Residue-level analysis of a nanobody interface on a bacterial nucleotidyltransferase domain

Two phenylalanines, neighbours in sequence on one helix, give this target site its character: a greasy, aromatic patch with charged and polar residues around it. The target is a nucleotidyltransferase domain-containing protein from Bacteria, possibly one domain of a longer chain, and the binder is a nanobody of 113 residues. All structures here are computed models, and whether each edit helps or hurts binding is likewise a computed prediction that no measurement has confirmed. Both chains are numbered sequentially from the first residue shown.

Target sequence: MDKRTILNIAQKYINIVSEKYIIEKAFLFGSFAKRKEKKHSDIDIAIVLMNISDFFKVQLDLMKLRRRVDLRIEPHLFSIEDFNETNPLASKIMKTGVELKIKSTTAQQSA

Starting nanobody sequence: QVQLVESGGGLVQPGRSLRLSCAASGYPVDNFTNAWYRQAPGKQRELVASILRSGFTYYADSVKGRFTISRDNGKNTVYLQMNSLKPEDTAVYYCNVLGGPYWGQGTQVTVSS

The phenylalanine pair is target F55 and F56. In the starting model, binder V2, Y27, F32, V97 and Y102 all rest against target F56, while V97 and P101 touch target F55. Binder R53, in CDR2, forms a salt bridge with target E74 but also lies near the like-charged target R66. Binder L98, in CDR3, sits against target L89. This design is the first lead.

Trial 1 makes three edits to the starting design: Y58→D in CDR2, and V97→I and G99→W in CDR3. Computed binding goes down, and the starting design stays the lead. Before the edits, Y58 only grazes target K92, V97 rests against target F55 and F56, and G99 lies lightly beside target F55, L77 and D82. The variant has no reliable modelled placement, so its new contacts cannot be read. A bulky tryptophan may be too large for the place of a glycine, though the three edits are not separated.

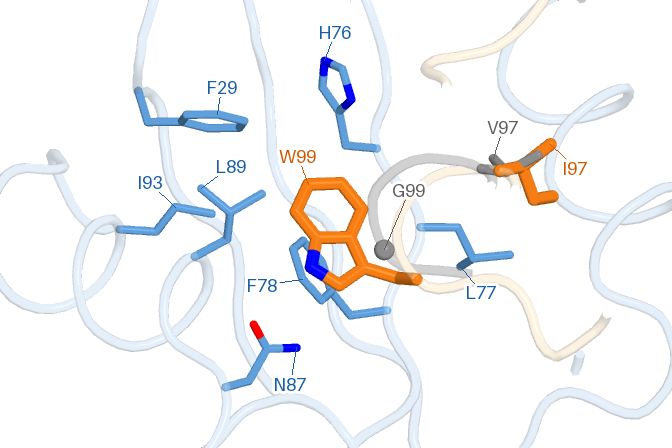
Trial 1, V97→I and G99→W, with target F29, H76, L77, F78, N87, L89 and I93; the old side chains are gray, the new ones orange and the target's residues blue. Here and below, any dashes link polar atoms that lie close in one sampled model; the discussion ignores those that don't recur across predictions.

Trial 2 pairs F56→I in CDR2 with V97→N in CDR3, again on the starting design. The result is lower computed binding, and the lead does not change. Binder F56 has no lasting contact with the target at this stage, whereas V97 lies on the phenylalanine pair. Polar asparagine probably suits that greasy surface less well than valine, but the pose is uncertain and the trial cannot say which edit matters.

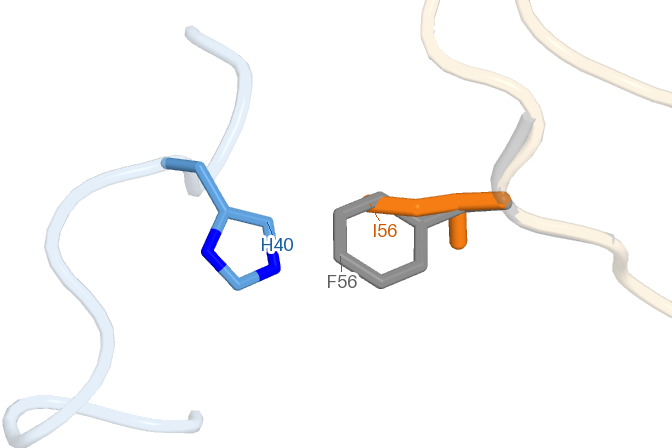
Trial 2, binder F56→I laid onto the earlier design's pose, with target H40.

In trial 3 the edits are F32→W in CDR1 and G99→K and G100→F in CDR3. Computed binding goes down once more, so the starting design is kept. The original F32 lies against target F56, Q59 and L60, and the two glycines make only light contact, both near target F55. All three replacements are larger than what they replace, and crowding is a plausible reason for the loss. The model does not place them with confidence, so this remains a guess.

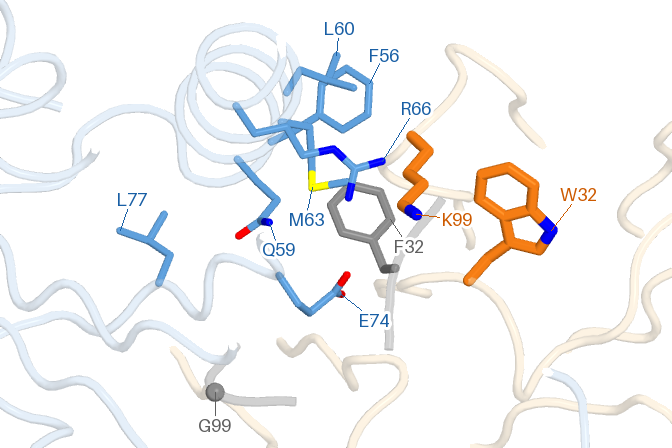
Trial 3, F32→W and G99→K, with target F56, Q59, L60, M63, R66, E74 and L77.

Trial 4 combines R53→Y and S54→L in CDR2 with Y102→F in CDR3. Down goes computed binding, and the lead stands. R53 gives up its positive charge here, and with it the salt bridge to target E74; it had also touched target M63. S54 had no more than a slight contact with target D42, and Y102 had rested on target F56. Losing the charge pair is a likely contributor, but the other two edits may share the blame, and the new pose is unclear.

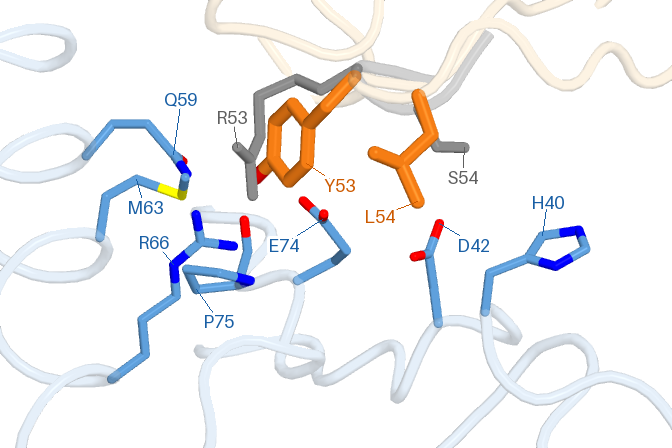
Trial 4, R53→Y and S54→L laid onto the earlier design's pose, with target H40, D42, Q59, M63, R66, E74 and P75.

Trial 5 edits Y58→V in CDR2 together with L98→I and G99→S in CDR3. Computed binding goes up, and this triple variant becomes the current lead. The whole binder shifts in the model. V58 now sits against target P88 and L89, where Y58 had only grazed K92, and I98 moves from target L89 to target F78. S99 touches target F55, F78 and S79; its side chain hydrogen-bonds to target S79, to that residue's backbone and to target D82, and its own backbone makes another hydrogen bond to D82. Binder F32 gains target F55 and L52 gains target F29, while P101 leaves F55. The added hydroxyl of serine probably helps, but the trial does not divide the credit among its edits.

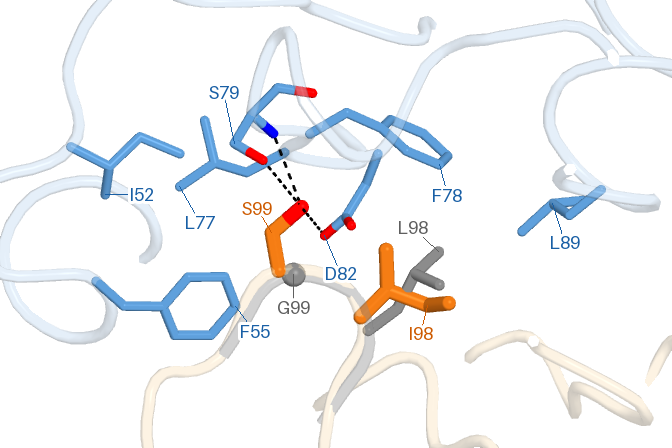
Trial 5, L98→I and G99→S, with the old binder laid onto the new pose and target I52, F55, L77, F78, S79, D82 and L89.

Trial 6 changes one residue of that lead, F56→Y in CDR2. Computed binding stays about level, and the edit is not carried forward. Binder F56 makes only a glancing contact with target S31, and Y56 settles against target F32 instead. Both side chains are large and aromatic, which may be why the exchange matters so little.

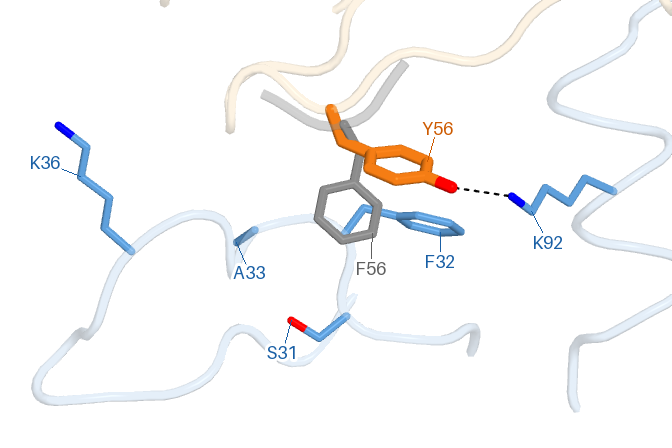
Trial 6, binder F56→Y, with target S31, F32, A33, K36 and K92.

Trial 7 brings F56→L in CDR2 and I98→Y in CDR3. This time computed binding goes down sharply, and the trial 5 design remains the lead. Binder F56 contributes little contact beforehand, while I98 rests against target F78. Tyrosine is much bulkier than isoleucine and may not fit there. That reading is tentative, because the variant lacks a dependable pose and F56→L was changed alongside.

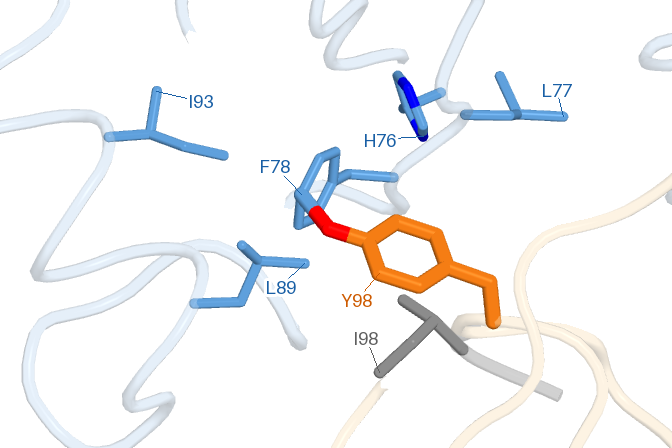
Trial 7, I98→Y, with target H76, L77, F78, L89 and I93.

Trial 8 is a single edit in CDR3, G100→S. Computed binding goes up, and the variant takes over as the current lead. G100 has no lasting contact with the target, whereas S100 reaches both target F55 and F56. Binder R53 loses its touch on target M63 in exchange. Since nothing else is edited, the predicted gain belongs to this change; a small side chain where there was none probably adds useful contact.

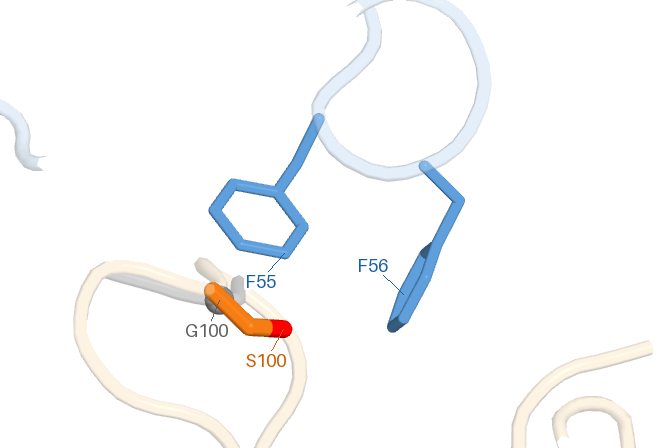
Trial 8, G100→S, with target F55 and F56.

Trial 9 also tests one edit, V58→R in CDR2. The outcome is a large drop in computed binding, and the lead is unchanged. V58 sits against target P88 and L89, two greasy residues, with the positively charged target K92 close by. A long, charged arginine is probably a poor match for that surroundings, although the model does not settle on where it goes.

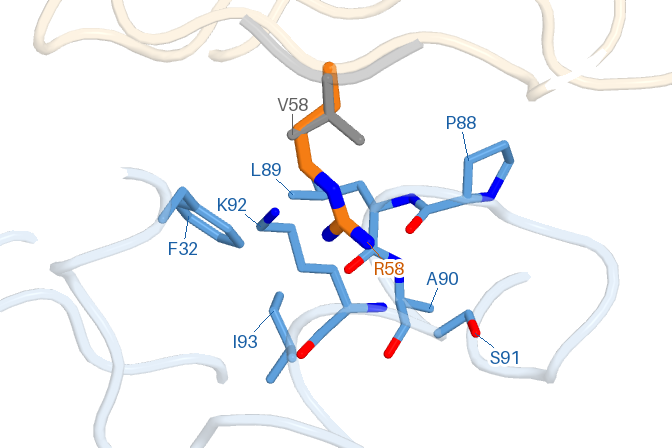
Trial 9, V58→R laid onto the earlier design's pose, with target F32, P88, L89, A90, S91, K92 and I93.

Trial 10 edits Y27→L in CDR1 and R53→H in CDR2. Computed binding goes down by a large margin, so neither edit is kept. L27 still rests on target F56, just as Y27 did. H53 stays in touch with target E74 but no longer forms the salt bridge that R53 made. Elsewhere, binder F32 leaves target F55 and binder F56 leaves target A33. The weaker charge pairing at position 53 is a reasonable suspect, though Y27→L is not ruled out.

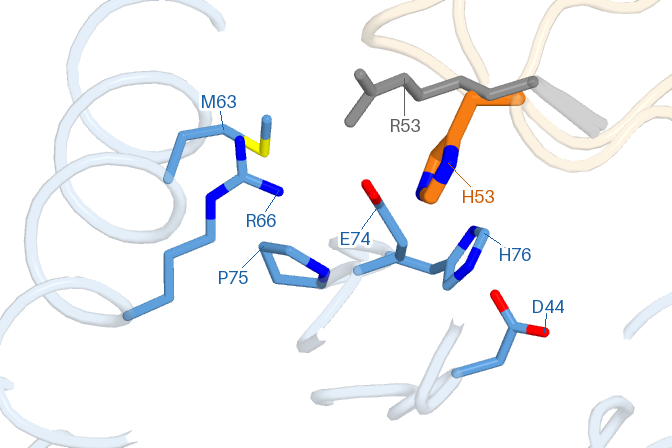
Trial 10, R53→H, with target D44, M63, R66, E74, P75 and H76.

Trial 11 has three edits: Y27→F and T33→I in CDR1, and Y59→P in CDR2. Computed binding goes down, and the trial 8 design is still the lead. The contacts do not explain this. F27 keeps its place on target F56, P59 grazes target P88 as Y59 did, and I33 even gains fuller contact with target H76 and L89, which T33 only skims.

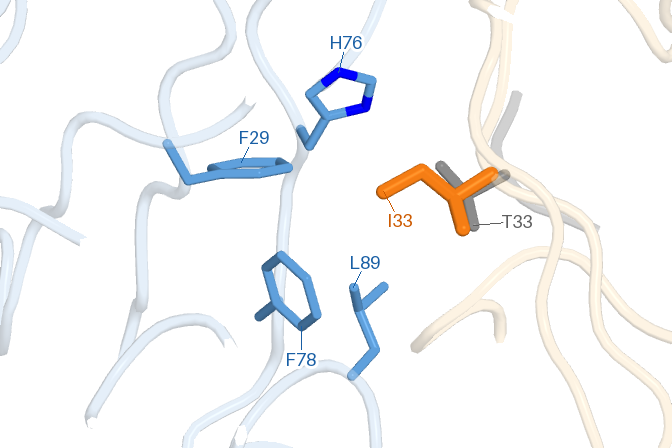
Trial 11, T33→I, with target F29, H76, F78 and L89.

Trial 12 replaces a small polar residue with a larger greasy one, S50→I in CDR2. There is a steep fall in computed binding, and the lead holds. I50 does gain contact with target P88 and L89, where S50 had only skimmed L89, and binder L47 picks up target N87. In return, binder L52 loses target L89 and binder F56 loses target A33. The larger side chain probably disturbs its neighbours more than its own contacts repay.

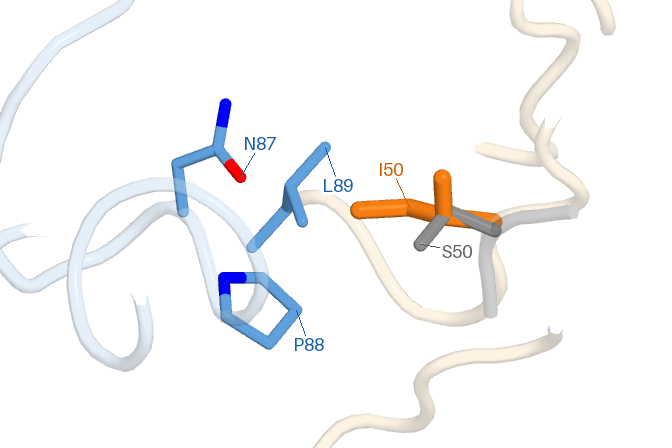
Trial 12, S50→I, with target N87, P88 and L89.

Trial 13 trims binder F56 in CDR2 with the single edit F56→V. Computed binding hardly moves, and the lead is retained. In the lead, binder F56 rests on target F32, A33 and K92; V56 drops all three and merely grazes target K34. So much contact disappears at so little predicted cost that the aromatic ring seems to contribute little here.

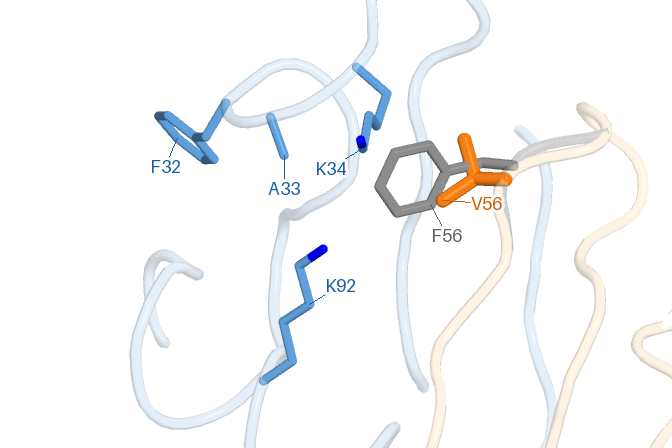
Trial 13, binder F56→V, with target F32, A33, K34 and K92.

Trial 14 joins V58→H in CDR2 to Y102→L in CDR3. Computed binding goes down sharply, leaving the lead as it was. V58 had covered target P88 and L89, and Y102 had rested on target F56. Histidine is more polar than valine and probably suits the greasy P88 and L89 less well. The loss of an aromatic ring at position 102 could matter too, and with no trustworthy pose the two effects cannot be told apart.

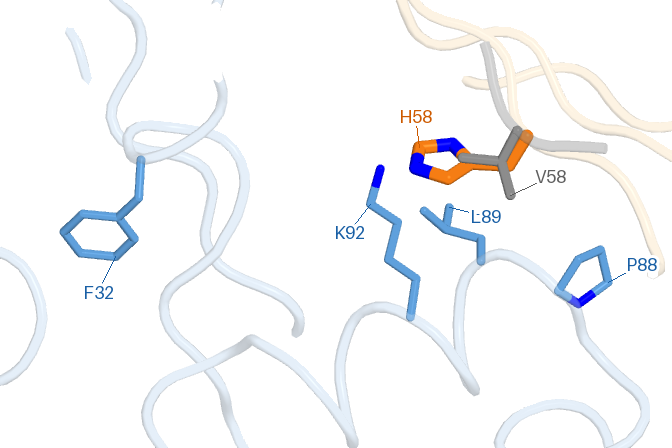
Trial 14, V58→H, with target F32, P88, L89 and K92.

Trial 15 edits T33→D in CDR1 and F56→I in CDR2. Computed binding goes up, and the pair becomes the current lead. T33 had only skimmed target H76 and L89; D33 rests against H76 and forms a hydrogen bond with it. I56 gives up the contacts of binder F56 with target F32, A33 and K92, keeping just a light touch on target H40. An acidic side chain is a natural partner for a histidine, so D33 is the likelier source of the gain, but the edits arrive together and the credit stays shared.

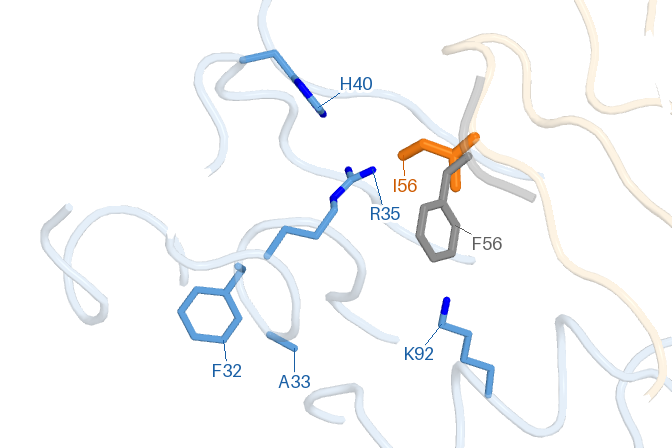
Trial 15, binder F56→I, with target F32, A33, R35, H40 and K92.

Trial 16 makes three edits, D30→S and D33→E in CDR1 and I98→F in CDR3. Computed binding takes a large step down, and the trial 15 design remains the lead. D30 has no lasting target contact, D33 holds its hydrogen bond to target H76, and I98 rests on target F78. Glutamate keeps the acid but is longer, and phenylalanine is bulkier than isoleucine, so size may be the problem at either position. The variant's pose is too uncertain to choose between them.

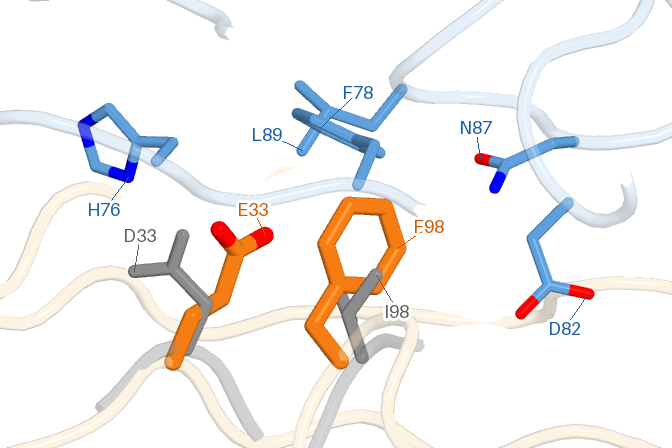
Trial 16, D33→E and I98→F, with target H76, F78, D82, N87 and L89.

Trial 17 edits only S100→R in CDR3. Computed binding goes down sharply, and S100 is kept. R100 still touches target F55 but no longer reaches target F56. The neighbouring S99 suffers as well: it loses its contact with target S79, its side chain's hydrogen bond to the S79 backbone, and its own backbone's hydrogen bond to target D82. Arginine is far larger than serine, and probably pushes this part of the loop out of place.

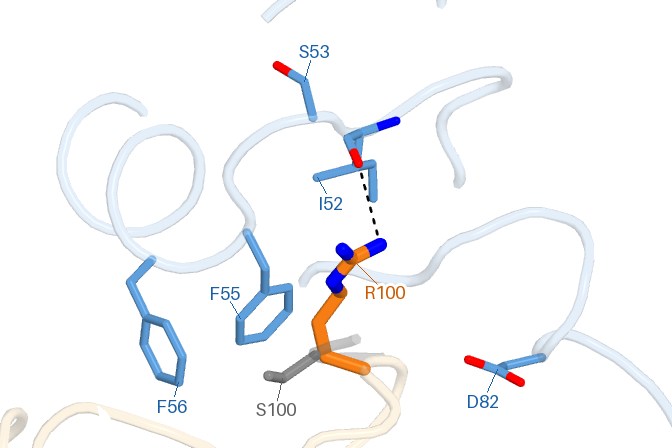
Trial 17, S100→R, with target I52, S53, F55, F56 and D82.

Trial 18 pairs V58→Y in CDR2 with S99→G in CDR3, restoring the starting residues at both positions. Computed binding goes down by a wide margin, and the lead keeps V58 and S99. Y58 only grazes target K92, where V58 had also covered target P88 and L89. G99 keeps a hydrogen bond between its backbone and that of target S79, but the bonds made by the serine side chain are gone, as is the one from the S99 backbone to target D82. Binder S100 also leaves target F56. The missing hydroxyl probably costs something, though the share of each edit is unknown.

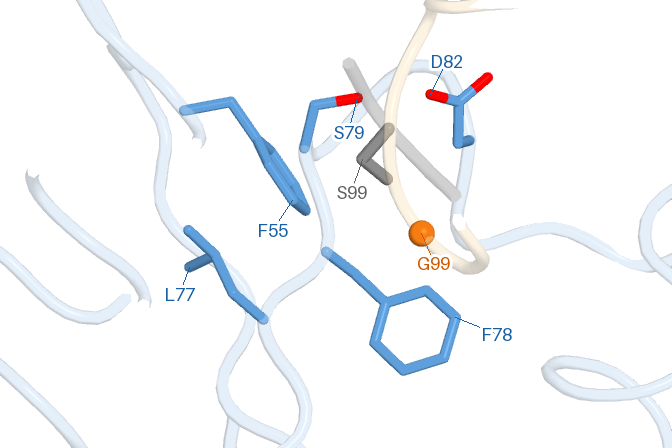
Trial 18, S99→G, with target F55, L77, F78, S79 and D82.

Trial 19 tests V58→I in CDR2 and S99→I in CDR3. Again computed binding goes down sharply, and the lead is not replaced. Isoleucine at position 58 is as greasy as valine and only slightly larger. At position 99, however, it cannot make the side-chain hydrogen bonds that serine makes to target D82 and the S79 backbone. That loss is the likelier cause, but the model gives no firm pose and the edits are not tested apart.

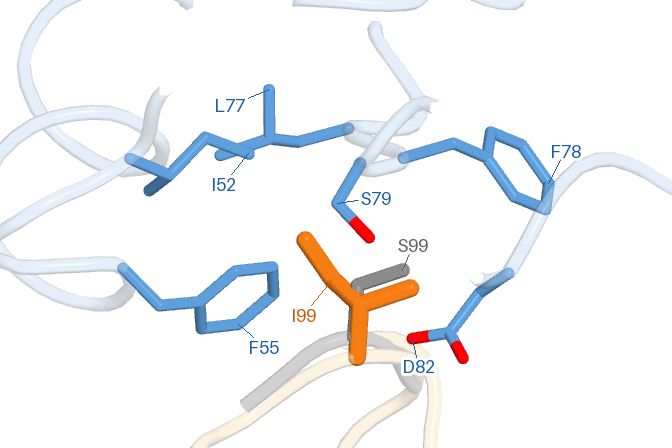
Trial 19, S99→I, with target I52, F55, L77, F78, S79 and D82.

The best design overall is therefore the trial 15 variant. It differs from the start by T33→D, F56→I, Y58→V, L98→I, G99→S and G100→S. Its computed binding is far above that of the starting design, and its modelled interface is held with moderate confidence.

Final nanobody sequence: QVQLVESGGGLVQPGRSLRLSCAASGYPVDNFDNAWYRQAPGKQRELVASILRSGITVYADSVKGRFTISRDNGKNTVYLQMNSLKPEDTAVYYCNVISSPYWGQGTQVTVSS

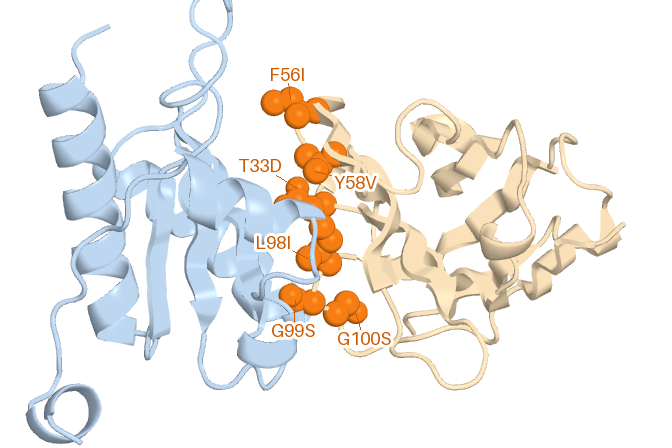
The whole final complex, with the target in pale blue, the binder in pale orange and the side chains that differ from the start as orange spheres.

What this target wants from a binder, as far as the predictions go, is a CDR3 of small, well-matched side chains set against target F55, F56, F78, S79 and D82. The clearest single lesson is at position 100, where serine is favored over glycine and arginine is strongly disfavored. At position 99 the predictions favor serine, whose small hydroxyl side chain can hydrogen-bond to target S79 and D82; tryptophan, lysine, glycine and isoleucine all appear in weaker variants, though always beside other edits. Position 98 seems to want isoleucine against target F78, and both variants with a larger aromatic there fare much worse, again in company.

In CDR2, position 58 favors valine against target P88 and L89. Arginine alone is strongly disfavored, and aspartate, histidine, tyrosine and isoleucine occur only in losing combinations. Position 50 should stay small, since isoleucine alone costs a great deal. Position 53 probably needs the positive charge of arginine to pair with target E74, because the variants with tyrosine and histidine both lose ground. Position 56 is tolerant: tyrosine and valine leave the prediction about level, and isoleucine is part of the best design.

In CDR1, aspartate at position 33 is favored as a partner for target H76, while isoleucine and glutamate there come only with losses, both among other edits. The residues resting on the phenylalanine pair, binder Y27, F32, V97 and Y102, are best left alone, since no trial that changes one of them improves the prediction, although none tests one by itself. Above all, the predictions warn against bulk in the middle of CDR3 and against charge facing target P88 and L89.